# Designing a minibinder against a Micromonospora flavin reductase family protein

The target is a flavin reductase family protein from an unclassified Micromonospora, possibly a single domain of it: MTGDELRASMRMFPTGVVAVTALAGLRPVGLVVGSFFSVSLHPAQVGFCIGISSTSWPLVRAAPHFAINVLAAGQQDVVAALSRPGSAKFAGVDWHASDGVPVIDGVLACLECIPAAEHQAGDHRIVVAGVRRARVLRRADPLVFHQRRFATVAEAGHDAGHGTGGGGEVRLHRL

The starting minibinder has 64 residues: MSEFEKKYAPPAKSEDFKDPGIQAMYFAYLYEKKGLTPEQLRRLAERYGYAEPLEEYLRDVLSN

Structure prediction before any mutation:
């Protein structure tokens, strides 16, 4: 089994999109990730995966704490911006500082985090973060990434098409 | 550098952009949100050194 075969299969698994952000002094730093998951309620912990070559993660980790921003449908411009290097990443991104972390305007939720553990797993590392504060900021549709496309969600139509003809119990809306 | 390249070119030295997940999302942004044509995307990819991952992306999205 090759890495290309694994990526082909994993494209079928929809993810959200989050931005991991911190302040280096007064300067915002961060990156986007799709591999984001809950880990524990007691203690409150979440997890995400970071490529081992990331230059943004070391900057985020060096901060006293960081934020995880759950992106909403229509925030693809944030994804593109955070793909840029260094200080250019936040040019044109609307954000504000809250309790010493950058919060991107318009996101659905913000989790204020500290690192708890890191595990190297081949070409990525799994980061487990303790959640100090979690806030729902806006109730709106999420930014989803699935089959190499941005999407969102809709309520399942019980009599909507089947998986081969129009979906099943949950449908994705392409953006 | 054209205005087009200034606006849409990813940074050549960004290590974050080497991540296949970030690449795929950036291509989806350019193709679907910004409406770049496959020819425009190929021109960028050739200029900035990501032609192979772009062709993989285009194969998936154009064959659907």
């Amino acid at each position: 089994m090759t890495g290309d075969e694994l990526r082909a299969s994993m494209r079928m698994f929809p993810t959200g999109v989050v931005a991991v952000t911190a302040l280096a002094g007064l300067r915002p730093v961060g990156l986007v990730v799709g591999s984001f998951f809950s880990v524990s309620l007691h203690p409150a912990q979440v997890g995400f995966c970071i490529g081992i070559s990331s230059t943004s993660w070391p900057l985020v980790r060096a901060a006293p704490h960081f934020a995880i921003n759950v992106l909403a449908a229509g925030q693809q411009d944030v994804v593109a911006a955070l793909s840029r290097p260094g200080s250019a990443k936040f040019a044109g991104v609307d954000w504000h500082a809250s309790d010493g972390v950058p919060v991107i305007d318009g996101v659905l939720a913000c989790l204020e985090c500290i690192p708890a553990a890191e595990h190297q797993a081949g070409d990525h590392r799994i980061v487990v973060a303790g959640v100090r504060r979690a806030r729902v900021l806006r109730r709106a549709d999420p930014l989803v990434f699935h089959q190499r496309r941005f999407a969102t969600v809709a309520e399942a139509g019980h009599d909507a098409g089947h998986g081969t003809g129009g979906g099943g119990e949950v449908r994705l809306h392409r953006l | 550098m054209s205005e087009f390249e200034k606006k849409y070119a990813p940074p050549a030295k960004s290590e974050d952009f080497k991540d296949p997940g970030i690449q795929a999302m950036y291509f989806a942004y350019l193709y679907e949100k910004k409406g770049l044509t496959p020819e425009q995307l190929r021109r960028l990819a050739e200029r900035y050194g990501y032609a192979e991952p772009l062709e993989e992306y285009l194969r998936d999205v154009l064959s659907n």

The site has a hydrophobic patch, formed by target Val17, Val79, Phe145 and Phe150, and several basic residues, including target Arg7, Arg11, Arg84, Arg148 and Arg149. Binder helix 2 lies across the patch, helix 4 presents acidic side chains to arginines, and helix 1 and the following loop meet the target loops around Pro85 and Thr55.

All structures and outcomes here are computed predictions, not laboratory measurements. Each design is compared with the template, the best design up to that point.

## Ile22Val + Tyr29Ser + Lys34Gln

Predicted affinity for the Ile22Val + Tyr29Ser + Lys34Gln variant goes down sharply. No reliable binding mode emerges. In the template, binder Tyr29 lies against target Gln76, Asp77 and Ala80 and hydrogen-bonds to Asp77, while binder Ile22 and Lys34 make little contact. Losing the ring is a plausible cause, though the substitutions are not separated.

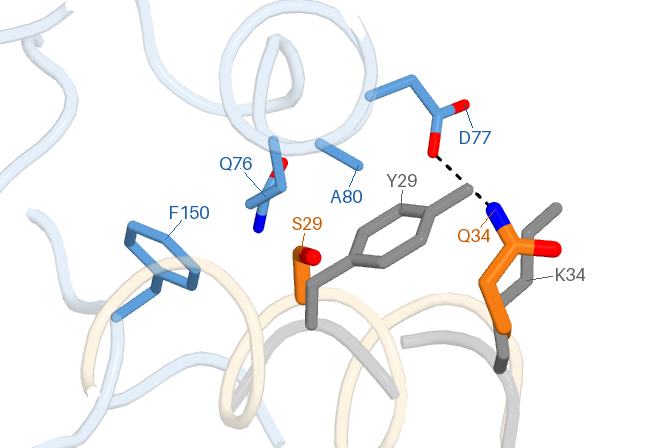
Tyr29Ser and Lys34Gln with target Gln76, Asp77 and Ala80; old side chains are gray, new ones orange and target residues blue. These views use one predicted model apiece and draw its polar contacts as dashes; the discussion ignores those that don't recur across predictions.

## Met25Phe + Tyr29Arg

For Met25Phe + Tyr29Arg, modelled affinity falls far below the template's. The binder cannot be placed with confidence. Its Met25 normally nestles among target Val17, Val79, Phe145 and Phe150, where a rigid ring may fit poorly. Arginine could in principle pair with target Asp77, but lacks tyrosine's aromatic face.

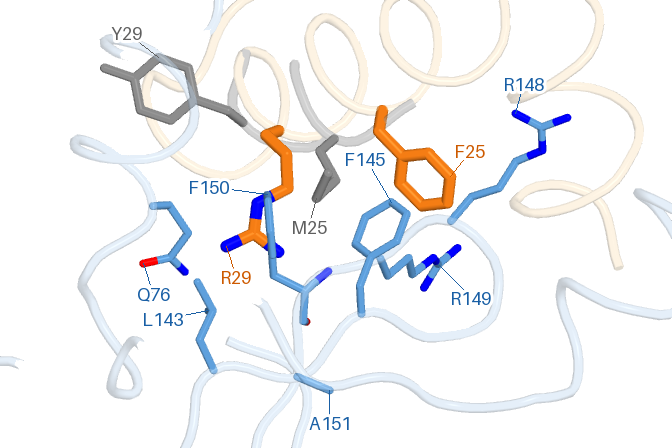
Met25Phe and Tyr29Arg, overlaid on the template's pose, with target Gln76, Phe145 and Phe150.

## Ser14Asn + Asp16Ser + Ala28Asp

There is reason to expect that Ser14Asn + Asp16Ser + Ala28Asp makes binding much weaker. The resulting complex is uncertain. In the template, binder Ser14 touches target Pro85, and binder Asp16 bonds with target Ser54, Ser56 and Lys89. Binder Ala28 faces target Phe145 and Phe150, where burying a charge is probably costly.

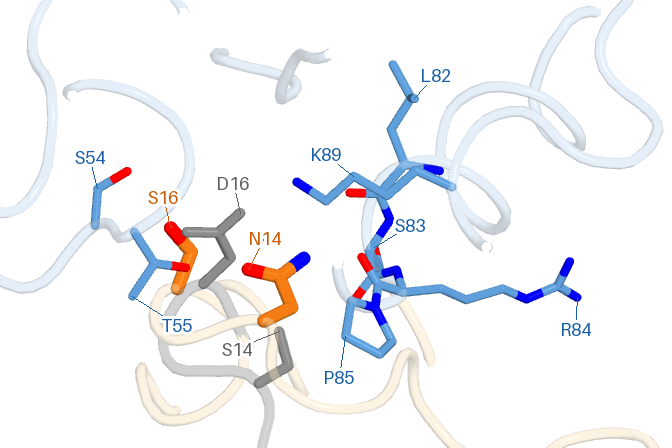
Asp16Ser and Ser14Asn, overlaid on the template's pose, with target Ser54, Pro85 and Lys89.

## Ala24Asp

Following Ala24Asp, the binder is predicted to bind more tightly. Alanine at this helix 2 position touches only target Phe145. Aspartate keeps that contact and adds salt bridges to target Arg7 and Arg148, suggesting that a short acid suits the border between hydrophobic and basic surfaces. Binder Pro20 also comes against target Arg7, while binder Lys33 loses its hydrogen bond to target Gly74. This design becomes the template.

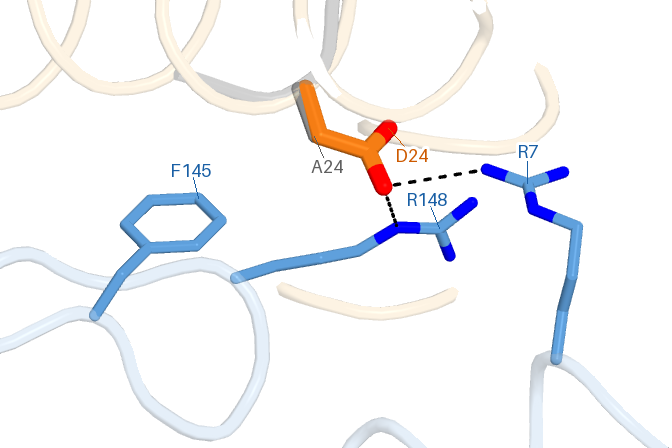
Ala24Asp with target Arg7, Phe145 and Arg148.

## Pro20Asn + Tyr29Lys

Predicted affinity for Pro20Asn + Tyr29Lys drops steeply. No dependable complex is found. The design removes both the proline that meets target Arg7 and the ring that covers target Gln76 and Ala80. Any attraction between lysine and target Asp77 seems unable to compensate.

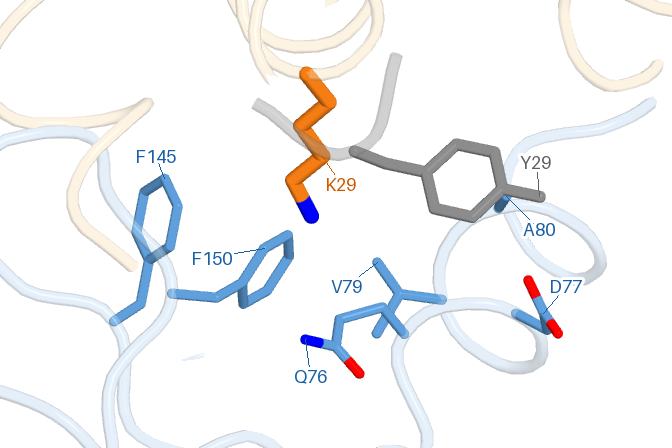
Tyr29Lys, overlaid on the template's pose, with target Gln76, Asp77 and Ala80.

## Val61Tyr

For Val61Tyr, computed affinity falls relative to the template. In binder helix 4, Val61 makes a backbone hydrogen bond to target Arg149, whereas tyrosine only grazes target Arg148 and Arg149. The bulkier side chain may shift the backbone without supplying useful packing.

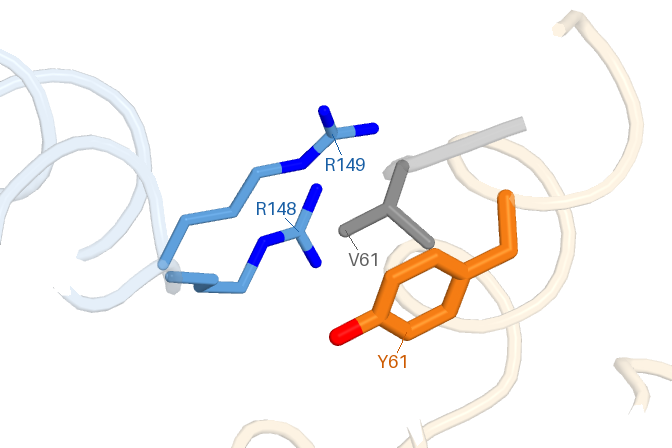
Val61Tyr with target Arg148 and Arg149.

## Ala28Phe + Asp60Phe

Ala28Phe + Asp60Phe is expected to weaken binding greatly. The binder's position becomes uncertain. A ring replacing Ala28 may crowd target Phe145 and Phe150, and one replacing Asp60 cannot keep the salt bridge to target Arg148. Either could account for the loss.

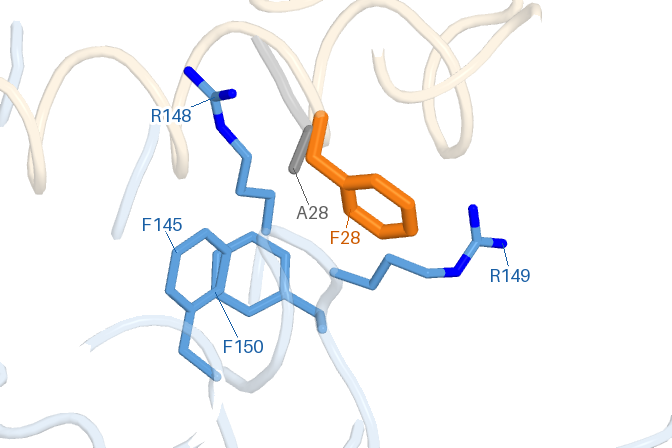
Ala28Phe with target Phe145, Arg148, Arg149 and Phe150.

## Met25Val + Glu56Asp

Following Met25Val + Glu56Asp, the binder is predicted to hold the target far less tightly. It finds no convincing placement. Both side chains shorten: valine may underfill the hydrophobic patch and favors helices less than methionine, while aspartate may struggle to reach target Arg148, the salt-bridge partner of binder Glu56.

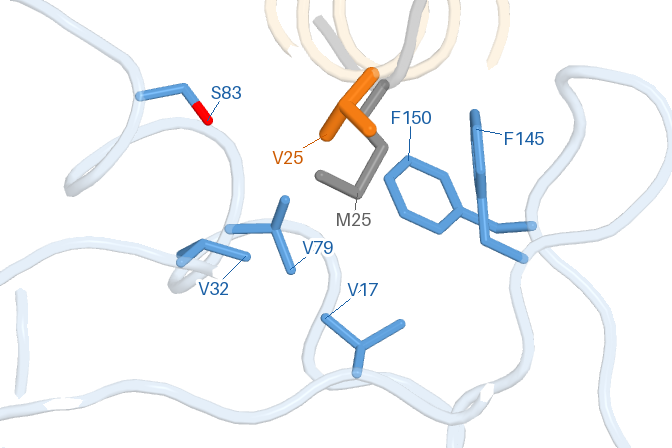
Met25Val with target Val17, Val79, Phe145 and Phe150.

## Pro20Lys + Glu32Ile

Predicted affinity for Pro20Lys + Glu32Ile goes down. Binder Lys20 still touches target Arg7, but brings like charges together. Binder Ile32 gives up glutamate's salt bridge to target Arg149 and hydrogen bond to the backbone of target Phe150. Both substitutions appear to worsen the charge match.

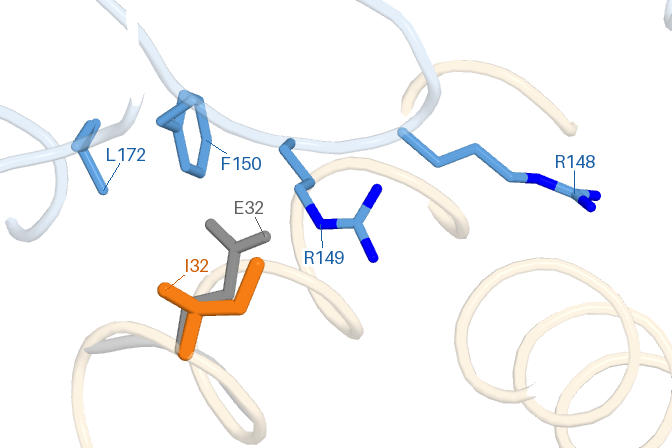
Glu32Ile with target Arg148, Arg149 and Phe150.

## Pro10Asp + Pro11Val + Glu32Asp

For Pro10Asp + Pro11Val + Glu32Asp, modelled affinity rises far above the template's. In binder helix 1, Asp10 forms a salt bridge with target Arg84 where proline made no lasting contact, and Val11 rests on target Ser83 and Arg84 rather than Arg84 and Pro85. Binder Asp32 keeps the salt bridge to target Arg149, though not the hydrogen bond to target Phe150.

The new charge pair may help, as may freeing the backbone from proline's constraints, but no single substitution can be credited. All three enter the template.

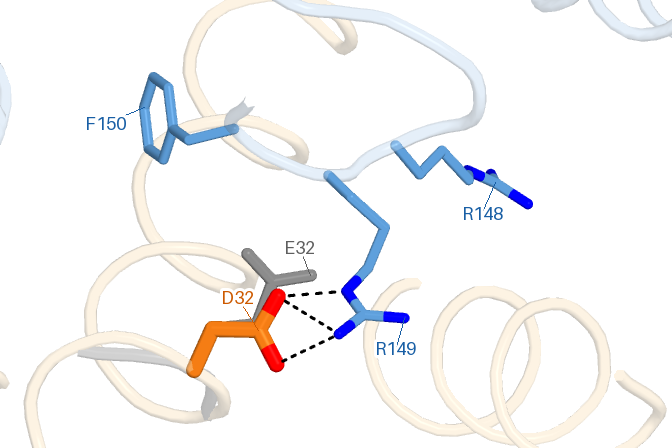
Glu32Asp with target Arg148, Arg149 and Phe150.

## Asp16Tyr + Met25Val + Ala28Gln

There is reason to expect much weaker binding with Asp16Tyr + Met25Val + Ala28Gln. The interface is no longer well defined. Tyrosine removes the carboxylate that engages target Thr55, Ser56 and Lys89. The hydrophobic patch meanwhile receives a shorter valine and a polar glutamine, both plausibly poor fits.

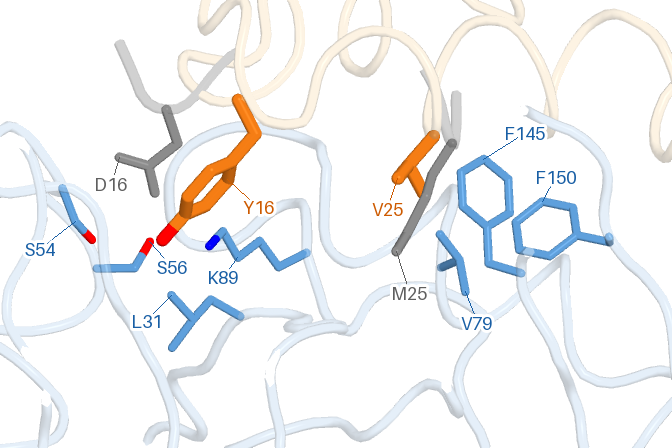
Asp16Tyr and Met25Val, overlaid on the template's pose, with target Ser56, Val79, Lys89 and Phe145.

## Pro20Tyr + Met25Ile + Ala28Tyr

Following Pro20Tyr + Met25Ile + Ala28Tyr, predicted binding is far looser. No trustworthy arrangement results. Along binder helix 2, large rings replace compact residues facing target Arg7, Phe145 and Phe150, and branched isoleucine replaces flexible methionine. Shape may matter here as much as hydrophobicity.

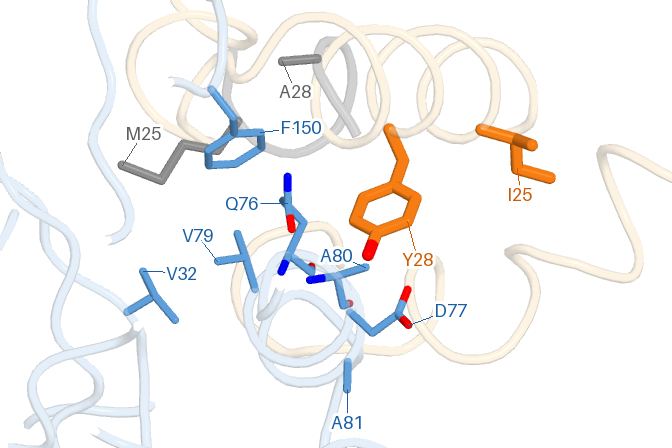
Met25Ile and Ala28Tyr, overlaid on the template's pose, with target Val79, Ala80 and Phe150.

## Asp24Glu + Asp60Tyr

Predicted affinity for Asp24Glu + Asp60Tyr declines. Binder Glu24 keeps the salt bridge to target Arg148 but loses that to Arg7. Binder Tyr60 lies against target Arg11, Gln147 and Arg148 without aspartate's charge pairing. Salt bridges to target Arg84 and Lys89 also disappear, so the cost may be spread across the interface.

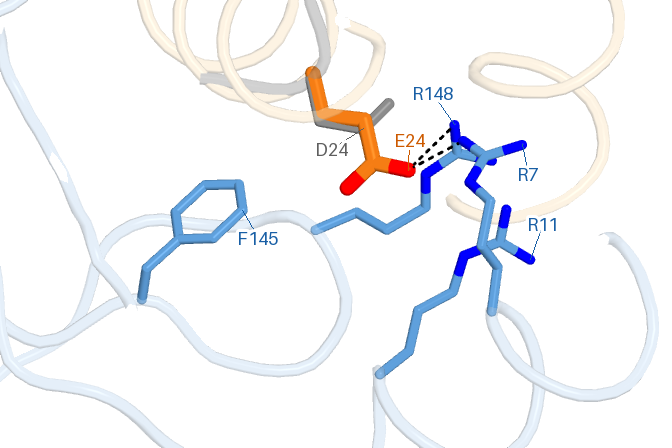
Asp24Glu with target Arg7, Arg11, Phe145 and Arg148.

## Asp32Pro

For Asp32Pro, computed affinity falls steeply. The salt bridge to target Arg149 vanishes, and proline makes no persistent contact. Lacking a backbone amide hydrogen, it may also distort binder helix 2, which would fit the neighboring Lys33 losing contact with target Gln76.

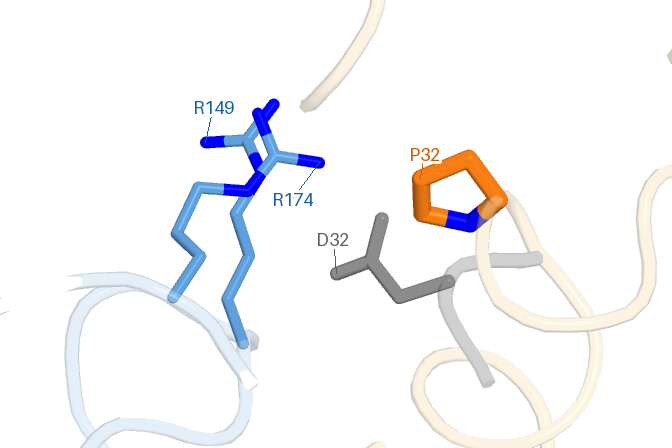
Asp32Pro with target Arg149 and Arg174.

## Asp16Glu

Asp16Glu is expected to leave binding about the same. In the binder loop, glutamate still hydrogen-bonds to target Ser56 and pairs with target Lys89, while exchanging target Thr55 for Ser54. The loop appears to accommodate either acid. The template keeps Asp16.

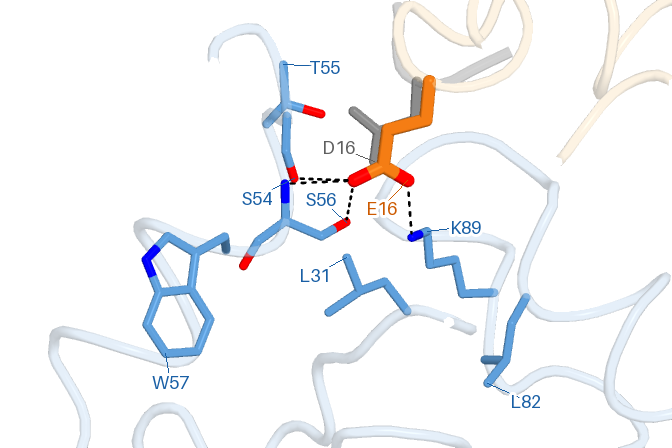
Asp16Glu with target Ser54, Thr55, Ser56 and Lys89.

## Tyr29Met

Following Tyr29Met, the binder is predicted to bind much less tightly. Methionine still touches target Gln76 and Ala80 but loses both packing and hydrogen bonding with target Asp77. This substitution isolates the position, and suggests that hydrophobic contact alone cannot replace tyrosine's ring and hydroxyl.

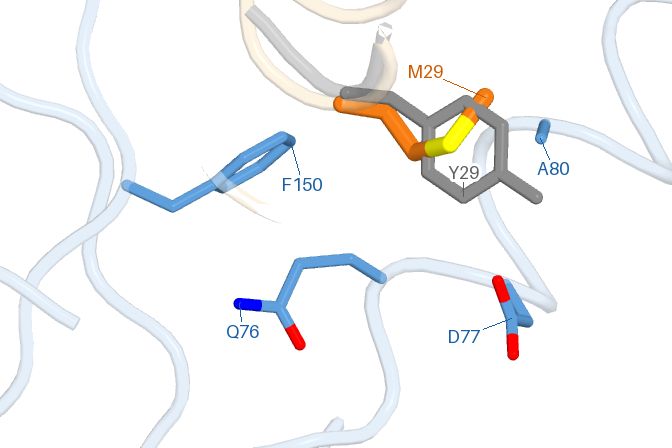
Tyr29Met with target Gln76, Asp77 and Ala80.

## Ala12Leu + Gly21Leu

Predicted affinity for Ala12Leu + Gly21Leu goes up. Binder Leu21 reaches target Phe145, which glycine did not, while position 12 makes no regular contact before or after. Added hydrophobic contact or steadier helices may explain the gain, though the substitutions are not tested separately. The gain comes despite binder Asp16 losing its salt bridge to target Lys89 and binder Ala28 its contact with target Phe145. Both leucines are carried forward.

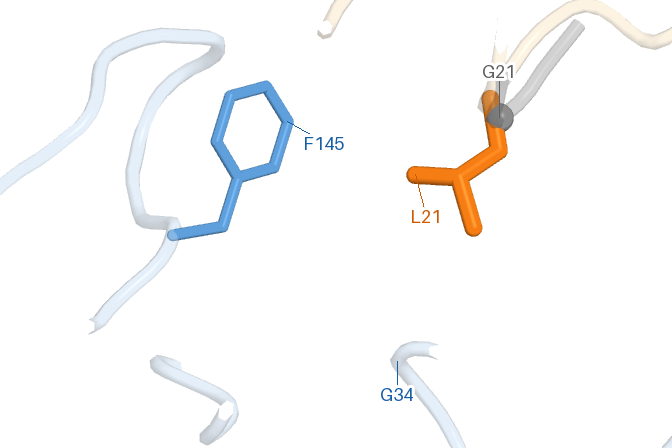
Gly21Leu with target Gly34 and Phe145.

## The final design

The best design combines Pro10Asp + Pro11Val + Ala12Leu + Gly21Leu + Ala24Asp + Glu32Asp. Its interface is confidently modelled, and its predicted binding is far stronger than the starting design's.

Its sequence is: MSEFEKKYADVLKSEDFKDPLIQDMYFAYLYDKKGLTPEQLRRLAERYGYAEPLEEYLRDVLSN

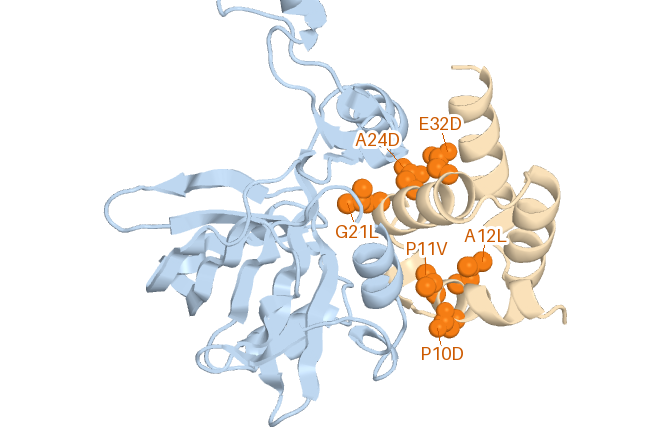
The whole final complex, with the target pale blue, the binder pale orange and side chains that differ from the start as orange spheres.

## What this target wants from a binder

The predictions favor an interface centered on binder helix 2. Its Tyr29 supplies a ring and hydroxyl toward target Asp77. Its Leu21, Met25 and Ala28 cover the hydrophobic patch, apparently best with a flexible side chain at 25 and a small one at 28, although these positions change only alongside others.

Around this core, the predictions favor acids facing arginines: binder Asp24 with target Arg7 and Arg148, binder Asp32 with target Arg149, and binder Glu56 and Asp60 with target Arg11 and Arg148. Binder Asp10 and Val11, beside target Arg84, belong to a strongly favored combination, and binder position 16 accepts either acid.

The predictions argue against replacing binder Tyr29, putting proline at 32 or putting tyrosine at 61. With less certainty, they also disfavor branched or aromatic residues at binder position 25, bulk or charge at 28, a positive charge at 20, and trading the acid at 60 for a ring.